Scientist: The target is a bacterial protein annotated as phosphoribosylglycinamide formyltransferase.

Target sequence: MDPLEPLRAICLALPEVEERLSHGEPAWFVRGRRTFVMYADHHHDDRVACWCAAPPGAQGEMVAAEPDRFFRPPYVGHRGWLGVYLDVPVDWAEVRAVVREAYRTVAPKSLVARLEG

Starting minibinder: MSIRELLKIADRSLLLVYLLAVRAAEEDDEKLTREVARRMGEEKAKEFLKWVRELIEYMRREARR

Predicted structure:
Amino acid sequence: MDPLEPLRAICLALPEVEERLSHGEPAWFVRGRRTFVMYADHHHDDRVACWCAAPPGAQGEMVAAEPDRFFRPPYVGHRGWLGVYLDVPVDWAEVRAVVREAYRTVAPKSLVARLEG
Amino acid sequence: MSIRELLKIADRSLLLVYLLAVRAAEEDDEKLTREVARRMGEEKAKEFLKWVRELIEYMRREARR
């Protein structure tokens, strides 16, 4: 199954998110200005993955703990973004949580408040 | 994901416990901090939350420049 479809659904469920191409791959932006998730299908290797904005320290902890599932992505990795492989078995509840935290990292506080119940 | 939903699934993976820890640091919430400590271990949680809080404060200062 193509992981792009569930990833797209998760991203587009968030307030004021738009999908655009970034370097030939889908990427998701808050209010058309701030990208928080990028899709990477065979972009720099044979892997399928997404790159997500991440809270402070997440990249280091997750890559150290589970290098078969997480990695430091190119270009944005120096900013602490987390790479998530999608060509292995995926826990989509986990991916949904990661994507929503990426959104919280970049989105204005007013939009973030709309996510919390 | 709401904090309530995150709490329900945090035991599924280390990543979800980490996300709970970030929320605990951002909200400065003692109950969430105890939930993190219960899942991560007190010493590891204490060190991690201190570091995350420092990073959040640093990032907030940089955003004002």
């Amino acid at each position: 199954m193509d992981p792009l479809e569930p990833l797209r659904a998760i991203c587009l469920a968030l307030p004021e998110v738009e999908e655009r191409l970034s370097h030939g791959e889908p990427a998701w932006f808050v209010r058309g200005r701030r990208t928080f998730v990028m899709y990477a299908d065979h972009h720099h290797d044979d892997r399928v993955a997404c790159w997500c904005a991440a809270p402070p320290g997440a990249q280091g902890e997750m890559v150290a703990a589970e290098p078969d599932r997480f990695f430091r992505p190119p270009y944005v990795g120096h900013r602490g973004w987390l790479g998530v492989y999608l060509d292995v078995p995926v826990d989509w509840a986990e991916v949904r949580a990661v994507v929503r935290e990426a959104y919280r990292t970049v989105a204005p506080k007013s939009l973030v408040a709309r996510l919390e119940g | 994901m709401s904090i309530r939903e995150l709490l329900k699934i945090a035991d599924r993976s280390l990543l979800l416990v980490y996300l709970l820890a970030v929320r605990a640091a951002e909200e400065d919430d003692e109950k969430l901090t105890r939930e993190v400590a219960r899942r991560m271990g007190e010493e590891k949680a204490k060190e991690f939350l201190k570091w995350v809080r420092e990073l959040i404060e640093y990032m907030r200062r940089e955003a004002r420049r």

Colleague: Every structure and binding outcome here is computed, and none is measured.

Scientist: The first round is L14R. Leu14, in the binder's second helix, rests against the target's Met62. What does arginine do there?

Colleague: The modelled interface improves, and this becomes the parent sequence. Arg14 keeps the Met62 contact and also reaches the target's Ala65, while a few neighbouring contacts shift. Arginine's long hydrocarbon stem can probably do leucine's packing and leave its charged tip near water.

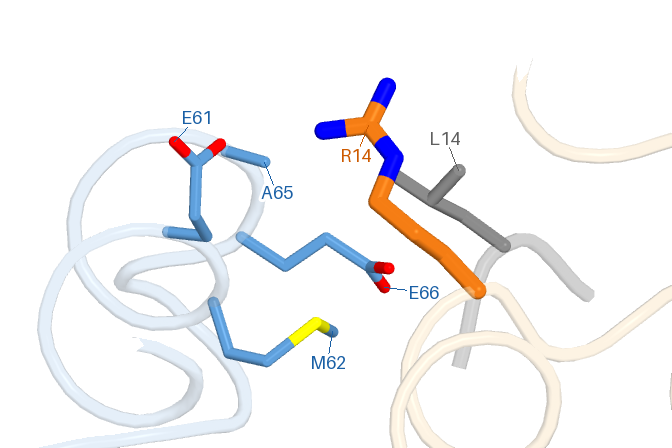
L14R with the target's Glu61, Met62, Ala65 and Glu66; close-ups show the old side chain gray, the new one orange and target residues blue. In every panel, a dashed line is a polar contact in that particular model; a bond that most other predictions lack is treated as absent in the text.

Scientist: What about I9V? Ile9, in the binder's first helix, lies against the target's Ala93 and Glu94.

Colleague: Predicted affinity falls sharply, and no reliable binding arrangement emerges, so the parent sequence stays. Valine is only one carbon smaller, but that carbon may be needed to reach the target helix.

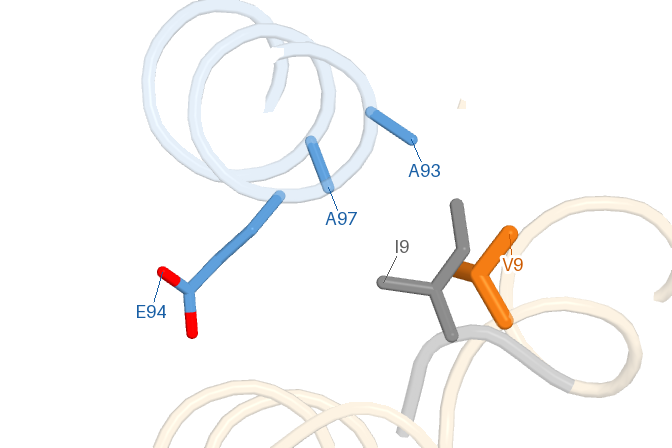
I9V beside the target's Ala93, Glu94 and Ala97.

Scientist: In the binder's fourth helix, Lys44 forms a salt bridge with the target's Glu61. How does K44N fare?

Colleague: It underperforms badly in silico and is dropped. The placement is too uncertain to read contacts from, but asparagine is short and neutral, so it cannot replace that charge pairing.

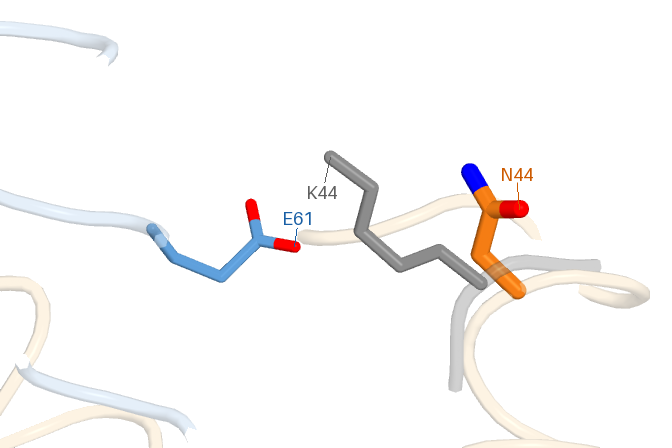
K44N, overlaid on the parent pose, with the target's Glu61.

Scientist: Next comes L15V/L20F, both in the binder's second helix. Leu15 nestles among the target's Met62, Phe70, Leu82 and Val98, while Leu20 only grazes its Glu101.

Colleague: The predicted effect is strongly negative, with no dependable complex, and neither mutation is kept. Valine could underfill that hydrophobic pocket, or phenylalanine could crowd its neighbours. The pair doesn't tell us which matters.

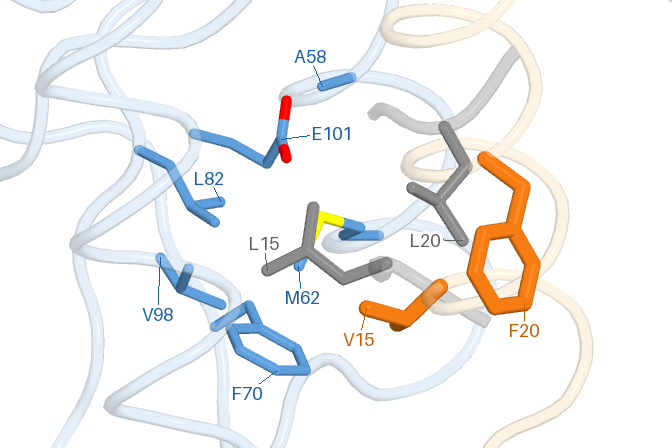
L15V/L20F with the target's Met62, Phe70, Leu82, Val98 and Glu101.

Scientist: And R12P? Arg12 sits in the loop between the binder's first two helices and pairs with the target's Asp91.

Colleague: Predicted affinity is far lower, and the binder has no trustworthy position, so Arg12 stays. Proline removes the charge and restricts the backbone, and either change could upset the loop leading into the main binding helix.

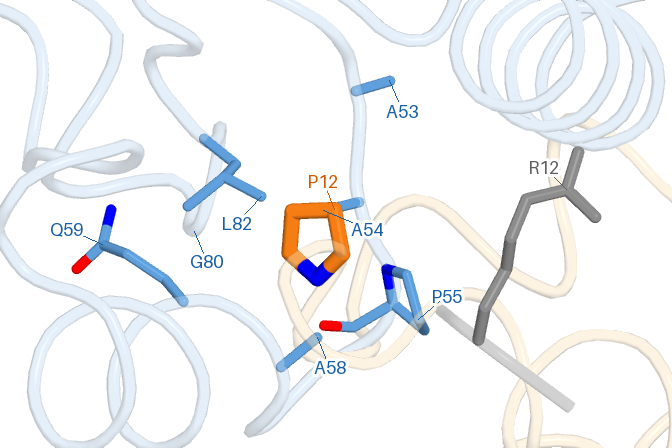
R12P, overlaid on the parent pose, with target residues including Pro55, Ala58 and Leu82.

Scientist: The binder's Leu19, in the second helix, touches the target's Pro55, Val98 and Glu101. What happens with L19V?

Colleague: The modelled interface deteriorates severely, leaving no clear binding mode, and the mutation is discarded. Valine is probably too short to span those residues, and branching next to the backbone also makes it a poorer helix former.

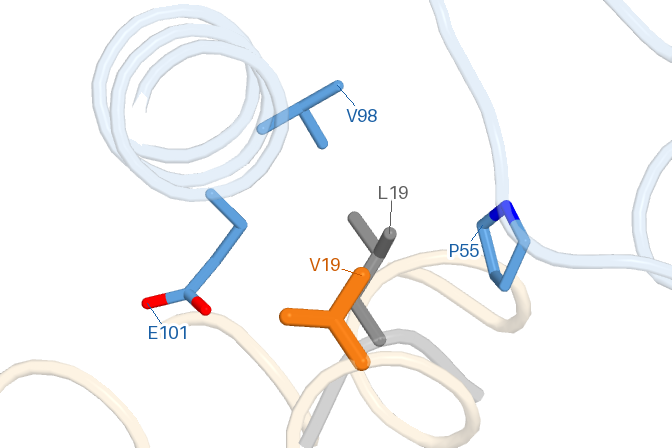
L19V, overlaid on the parent pose, with the target's Pro55, Val98 and Glu101.

Scientist: One turn along is R23N. The binder's Arg23 makes a salt bridge with the target's Glu101 and lies against its Arg104, despite their like charges.

Colleague: Predicted affinity drops steeply and the docking becomes uncertain, so arginine is retained. Any relief from repulsion by Arg104 seems to be outweighed by losing the charge and length that reach Glu101.

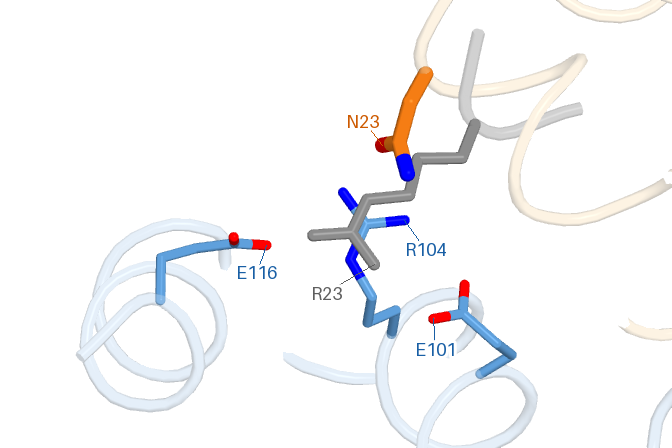
R23N, overlaid on the parent pose, with the target's Glu101, Arg104 and Glu116.

Scientist: What about L15I on its own, where the binder's leucine meets the target's Met62, Phe70, Leu82 and Val98?

Colleague: Predicted affinity is essentially unchanged, and the parent sequence keeps leucine. Ile15 holds all four contacts and adds the target's Glu94, with small rearrangements elsewhere. The pocket apparently accepts another branched hydrophobic side chain of the same volume.

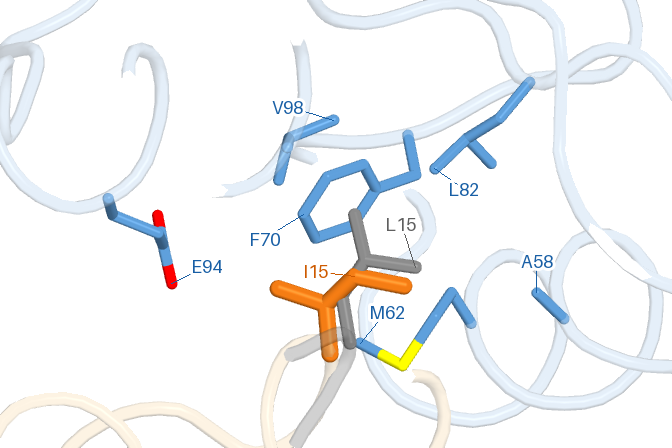
L15I among the target's Met62, Phe70, Leu82, Glu94 and Val98.

Scientist: Now R14V. The binder's Arg14 lies across the target's Met62 and Ala65.

Colleague: The predicted effect is large and negative, with no credible pose, so Arg14 remains. Lost charge is unlikely to be the whole explanation, because the starting leucine also sat against Met62. Valine's short reach and weaker helix preference fit all three residues better.

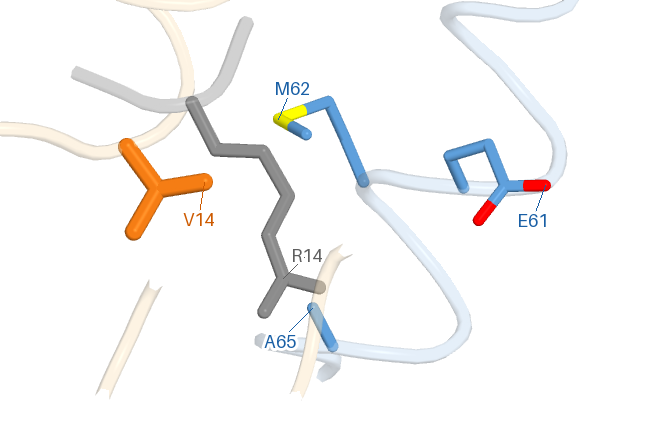
R14V near the target's Glu61, Met62 and Ala65.

Scientist: In the parent sequence, Glu27 of the second helix forms a salt bridge with the target's Arg104. How does E27Y do?

Colleague: It heavily underperforms in silico, finds no settled position and is left behind. Tyrosine can lie against arginine in principle, but here a ring seems a poor substitute for a negative charge.

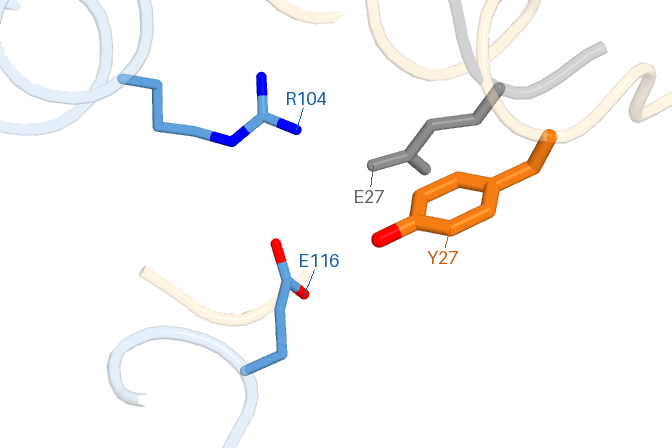
E27Y, overlaid on the parent pose, with the target's Arg104 and Glu116.

Scientist: Then S13Y. Ser13, in the binder's loop, sits against the target's Glu94 and hydrogen bonds to it.

Colleague: Predicted affinity is much lower, and the complex is poorly defined, so serine stays. Both residues carry a hydroxyl, but tyrosine holds it far from the backbone on a bulky ring, which probably doesn't suit such a close approach.

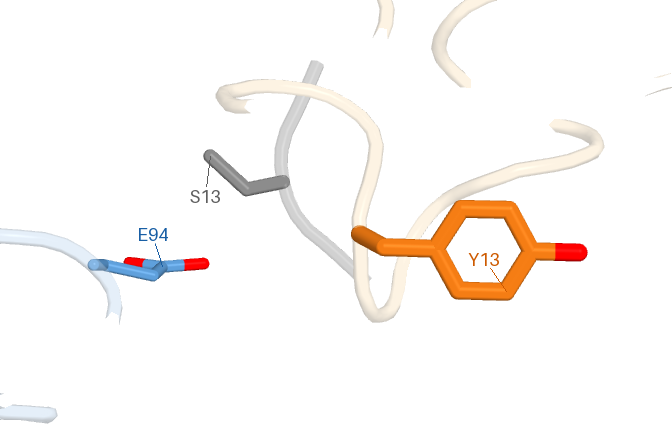
S13Y beside the target's Glu94.

Scientist: What does L15M do? The binder's Leu15 still contacts the target's Met62, Phe70, Leu82 and Val98.

Colleague: Predicted affinity falls, and the mutation isn't carried forward. There is no reliable pose to inspect. Since isoleucine is tolerated, the pocket may prefer a compact, branched shape to methionine's flexible chain.

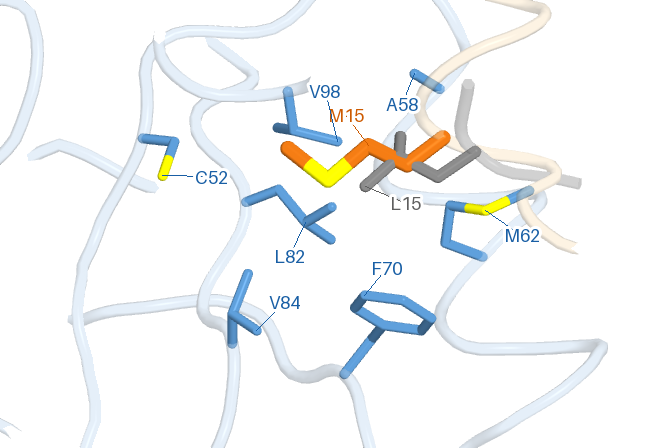
L15M with target residues including Met62, Phe70, Leu82 and Val98.

Scientist: Consider R12L/L15V. The binder's Arg12 pairs with the target's Asp91, and Leu15 occupies that same hydrophobic pocket.

Colleague: The modelled interface deteriorates greatly, with no convincing placement, and both mutations are dropped. Leucine cannot form the salt bridge, and valine offers the pocket less bulk. Each is a plausible cause, but neither is tested alone.

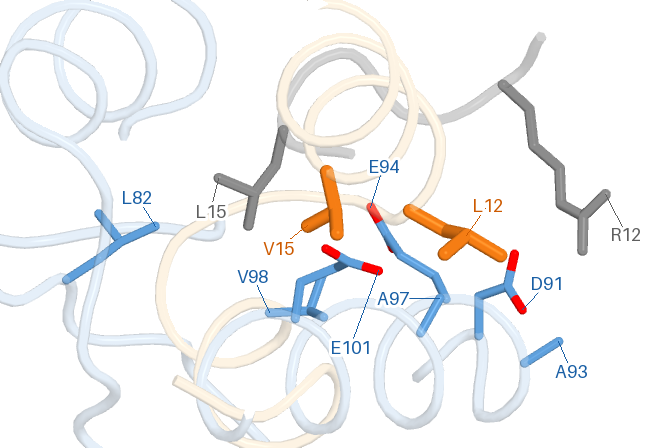
R12L/L15V, overlaid on the parent pose, with target residues including Leu82, Asp91, Glu94 and Val98.

Scientist: How about R23H, replacing the binder arginine that bridges to the target's Glu101 and leans on its Arg104?

Colleague: Predicted affinity plunges, the binding mode is unresolved, and Arg23 stays. Histidine is shorter and mostly uncharged at neutral pH. Taken with the asparagine result, this suggests the position needs a long, positive side chain.

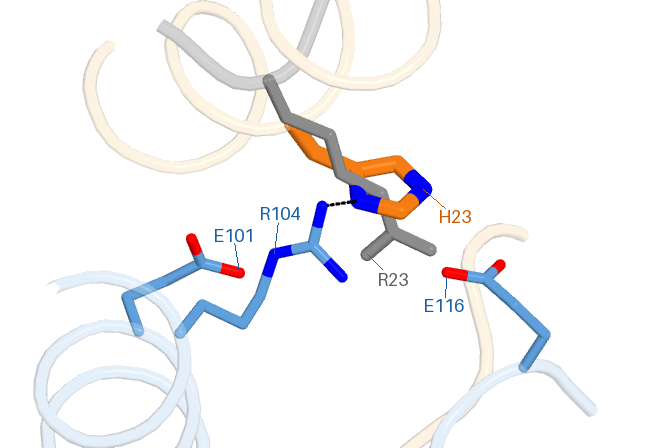
R23H with the target's Glu101, Arg104 and Glu116.

Scientist: Leu6, in the binder's first helix, rests on the target's Ala97. What follows from L6Y?

Colleague: The predicted effect is severely negative, and without a dependable pose the cause is uncertain. The larger ring may not fit between the helices, or it may disturb the binder's own packing. The parent sequence stands.

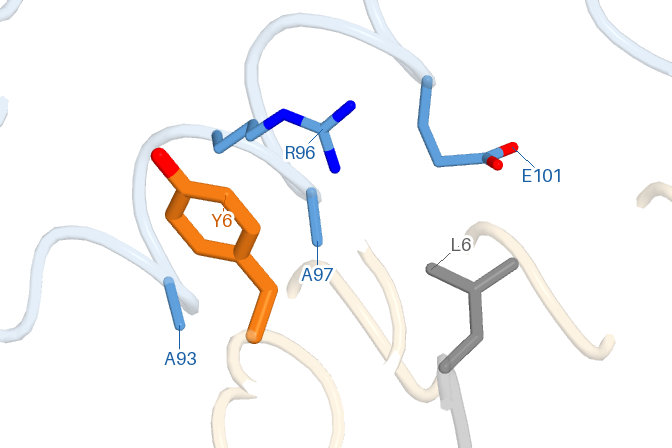
L6Y, overlaid on the parent pose, with the target's Ala93, Arg96, Ala97 and Glu101.

Scientist: Next is L19M, where the binder's leucine touches the target's Pro55, Val98 and Glu101.

Colleague: Predicted affinity rises, and Met19 joins the parent sequence. It keeps those three contacts and extends to the target's Ala102. Set beside valine's result, this suggests that reach matters here, with a longer, flexible chain settling further into the space.

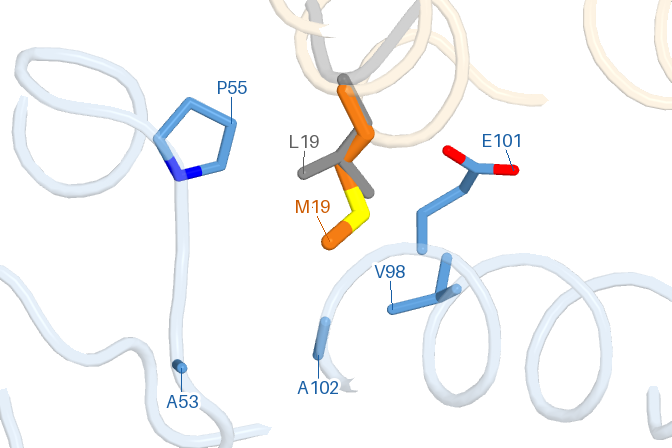
L19M among the target's Ala53, Pro55, Val98, Glu101 and Ala102.

Scientist: And L16V/A24M, both in the binder's second helix? Leu16 lies on the target's Ala97, while Ala24 has no consistent contact with the target.

Colleague: The pair outperforms the parent sequence in silico and is carried forward. Val16 just brushes the target's Glu94 and Ala97, and Met24 makes no lasting contact. Elsewhere, the binder's Arg14 gains a hydrogen bond to the backbone of the target's Glu61, and its Met1 moves from the target's Arg96 to Arg100. The binder's Leu6 leaves Ala97, and its Tyr18 loses a hydrogen bond to Glu61. The binder may be seating itself differently, but these contacts don't clearly explain the gain, and neither mutation can be credited alone.

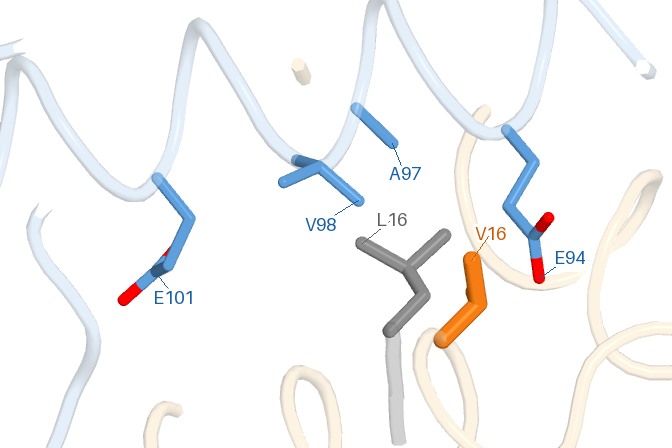
L16V with the target's Glu94, Ala97, Val98 and Glu101.

Scientist: What about I3P/L32F? Ile3 is in the binder's first helix and Leu32 in its third, and neither keeps a contact with the target.

Colleague: Predicted affinity is far lower, no reliable complex forms in the model, and both mutations are discarded. Interface contacts don't account for this. Proline could disrupt the first helix, or phenylalanine could strain the binder's packing.

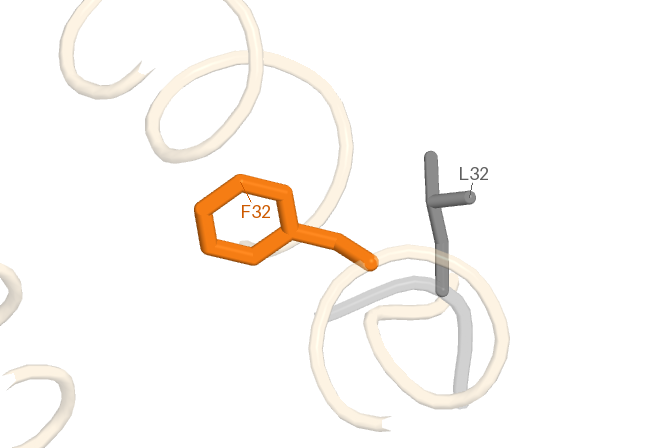
L32F, overlaid on the parent pose, with no target residue close enough to draw.

Scientist: Which design comes out best overall?

Colleague: The one carrying L14R/L16V/L19M/A24M. It far outperforms the starting design in silico, and its interface is predicted with confidence.

Its sequence is: MSIRELLKIADRSRLVVYMLAVRMAEEDDEKLTREVARRMGEEKAKEFLKWVRELIEYMRREARR

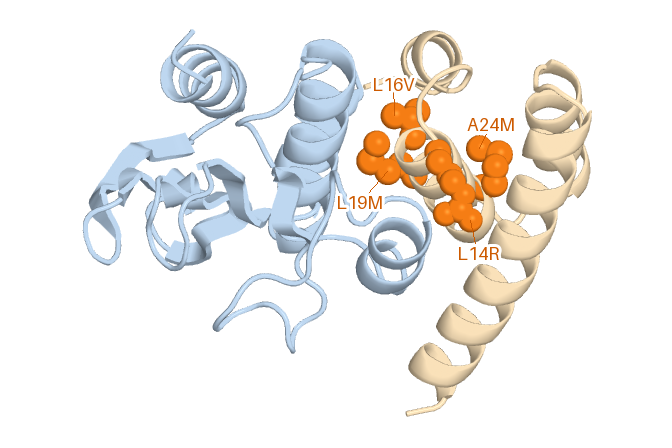
The whole final complex, with the target pale blue, the binder pale orange and side chains that differ from the start as orange spheres.

Scientist: So what does this target want from a binder?

Colleague: The predictions favor a helix with a hydrophobic centre and charged partners at either end. Binder position 15 wants leucine or isoleucine for the pocket of the target's Met62, Phe70, Leu82 and Val98. Position 19 does best with methionine, which ends up against the target's Ala97, Val98 and Glu101. Position 14 favors arginine, which in the best design covers the target's Met62 and Ala65 and forms a salt bridge with its Glu61. The binder's Tyr18 and Val22 add contacts with the target loop around Pro55 and Pro56, though neither is varied.

At one end, the models favor the binder's Arg12 opposite Asp91, its small Ser13 against Glu94 and its Ile9 on Ala93 and Glu94. At the other, they favor the binder's Arg23 opposite Glu101 and acidic residues near Arg104, where its Glu26 makes the salt bridge in the best design. The binder's Glu27 and Lys44 also look worth keeping, although their earlier salt bridges aren't evident in that design.

The predictions argue against shortening binder positions 9, 14 or 19 to valine, putting methionine at 15, placing tyrosine at 6, 13 or 27, putting proline at 12, and trading charged partners for short neutral residues. Side chains suit this target site by site: methionine raises predicted affinity at position 19 and lowers it just one turn away.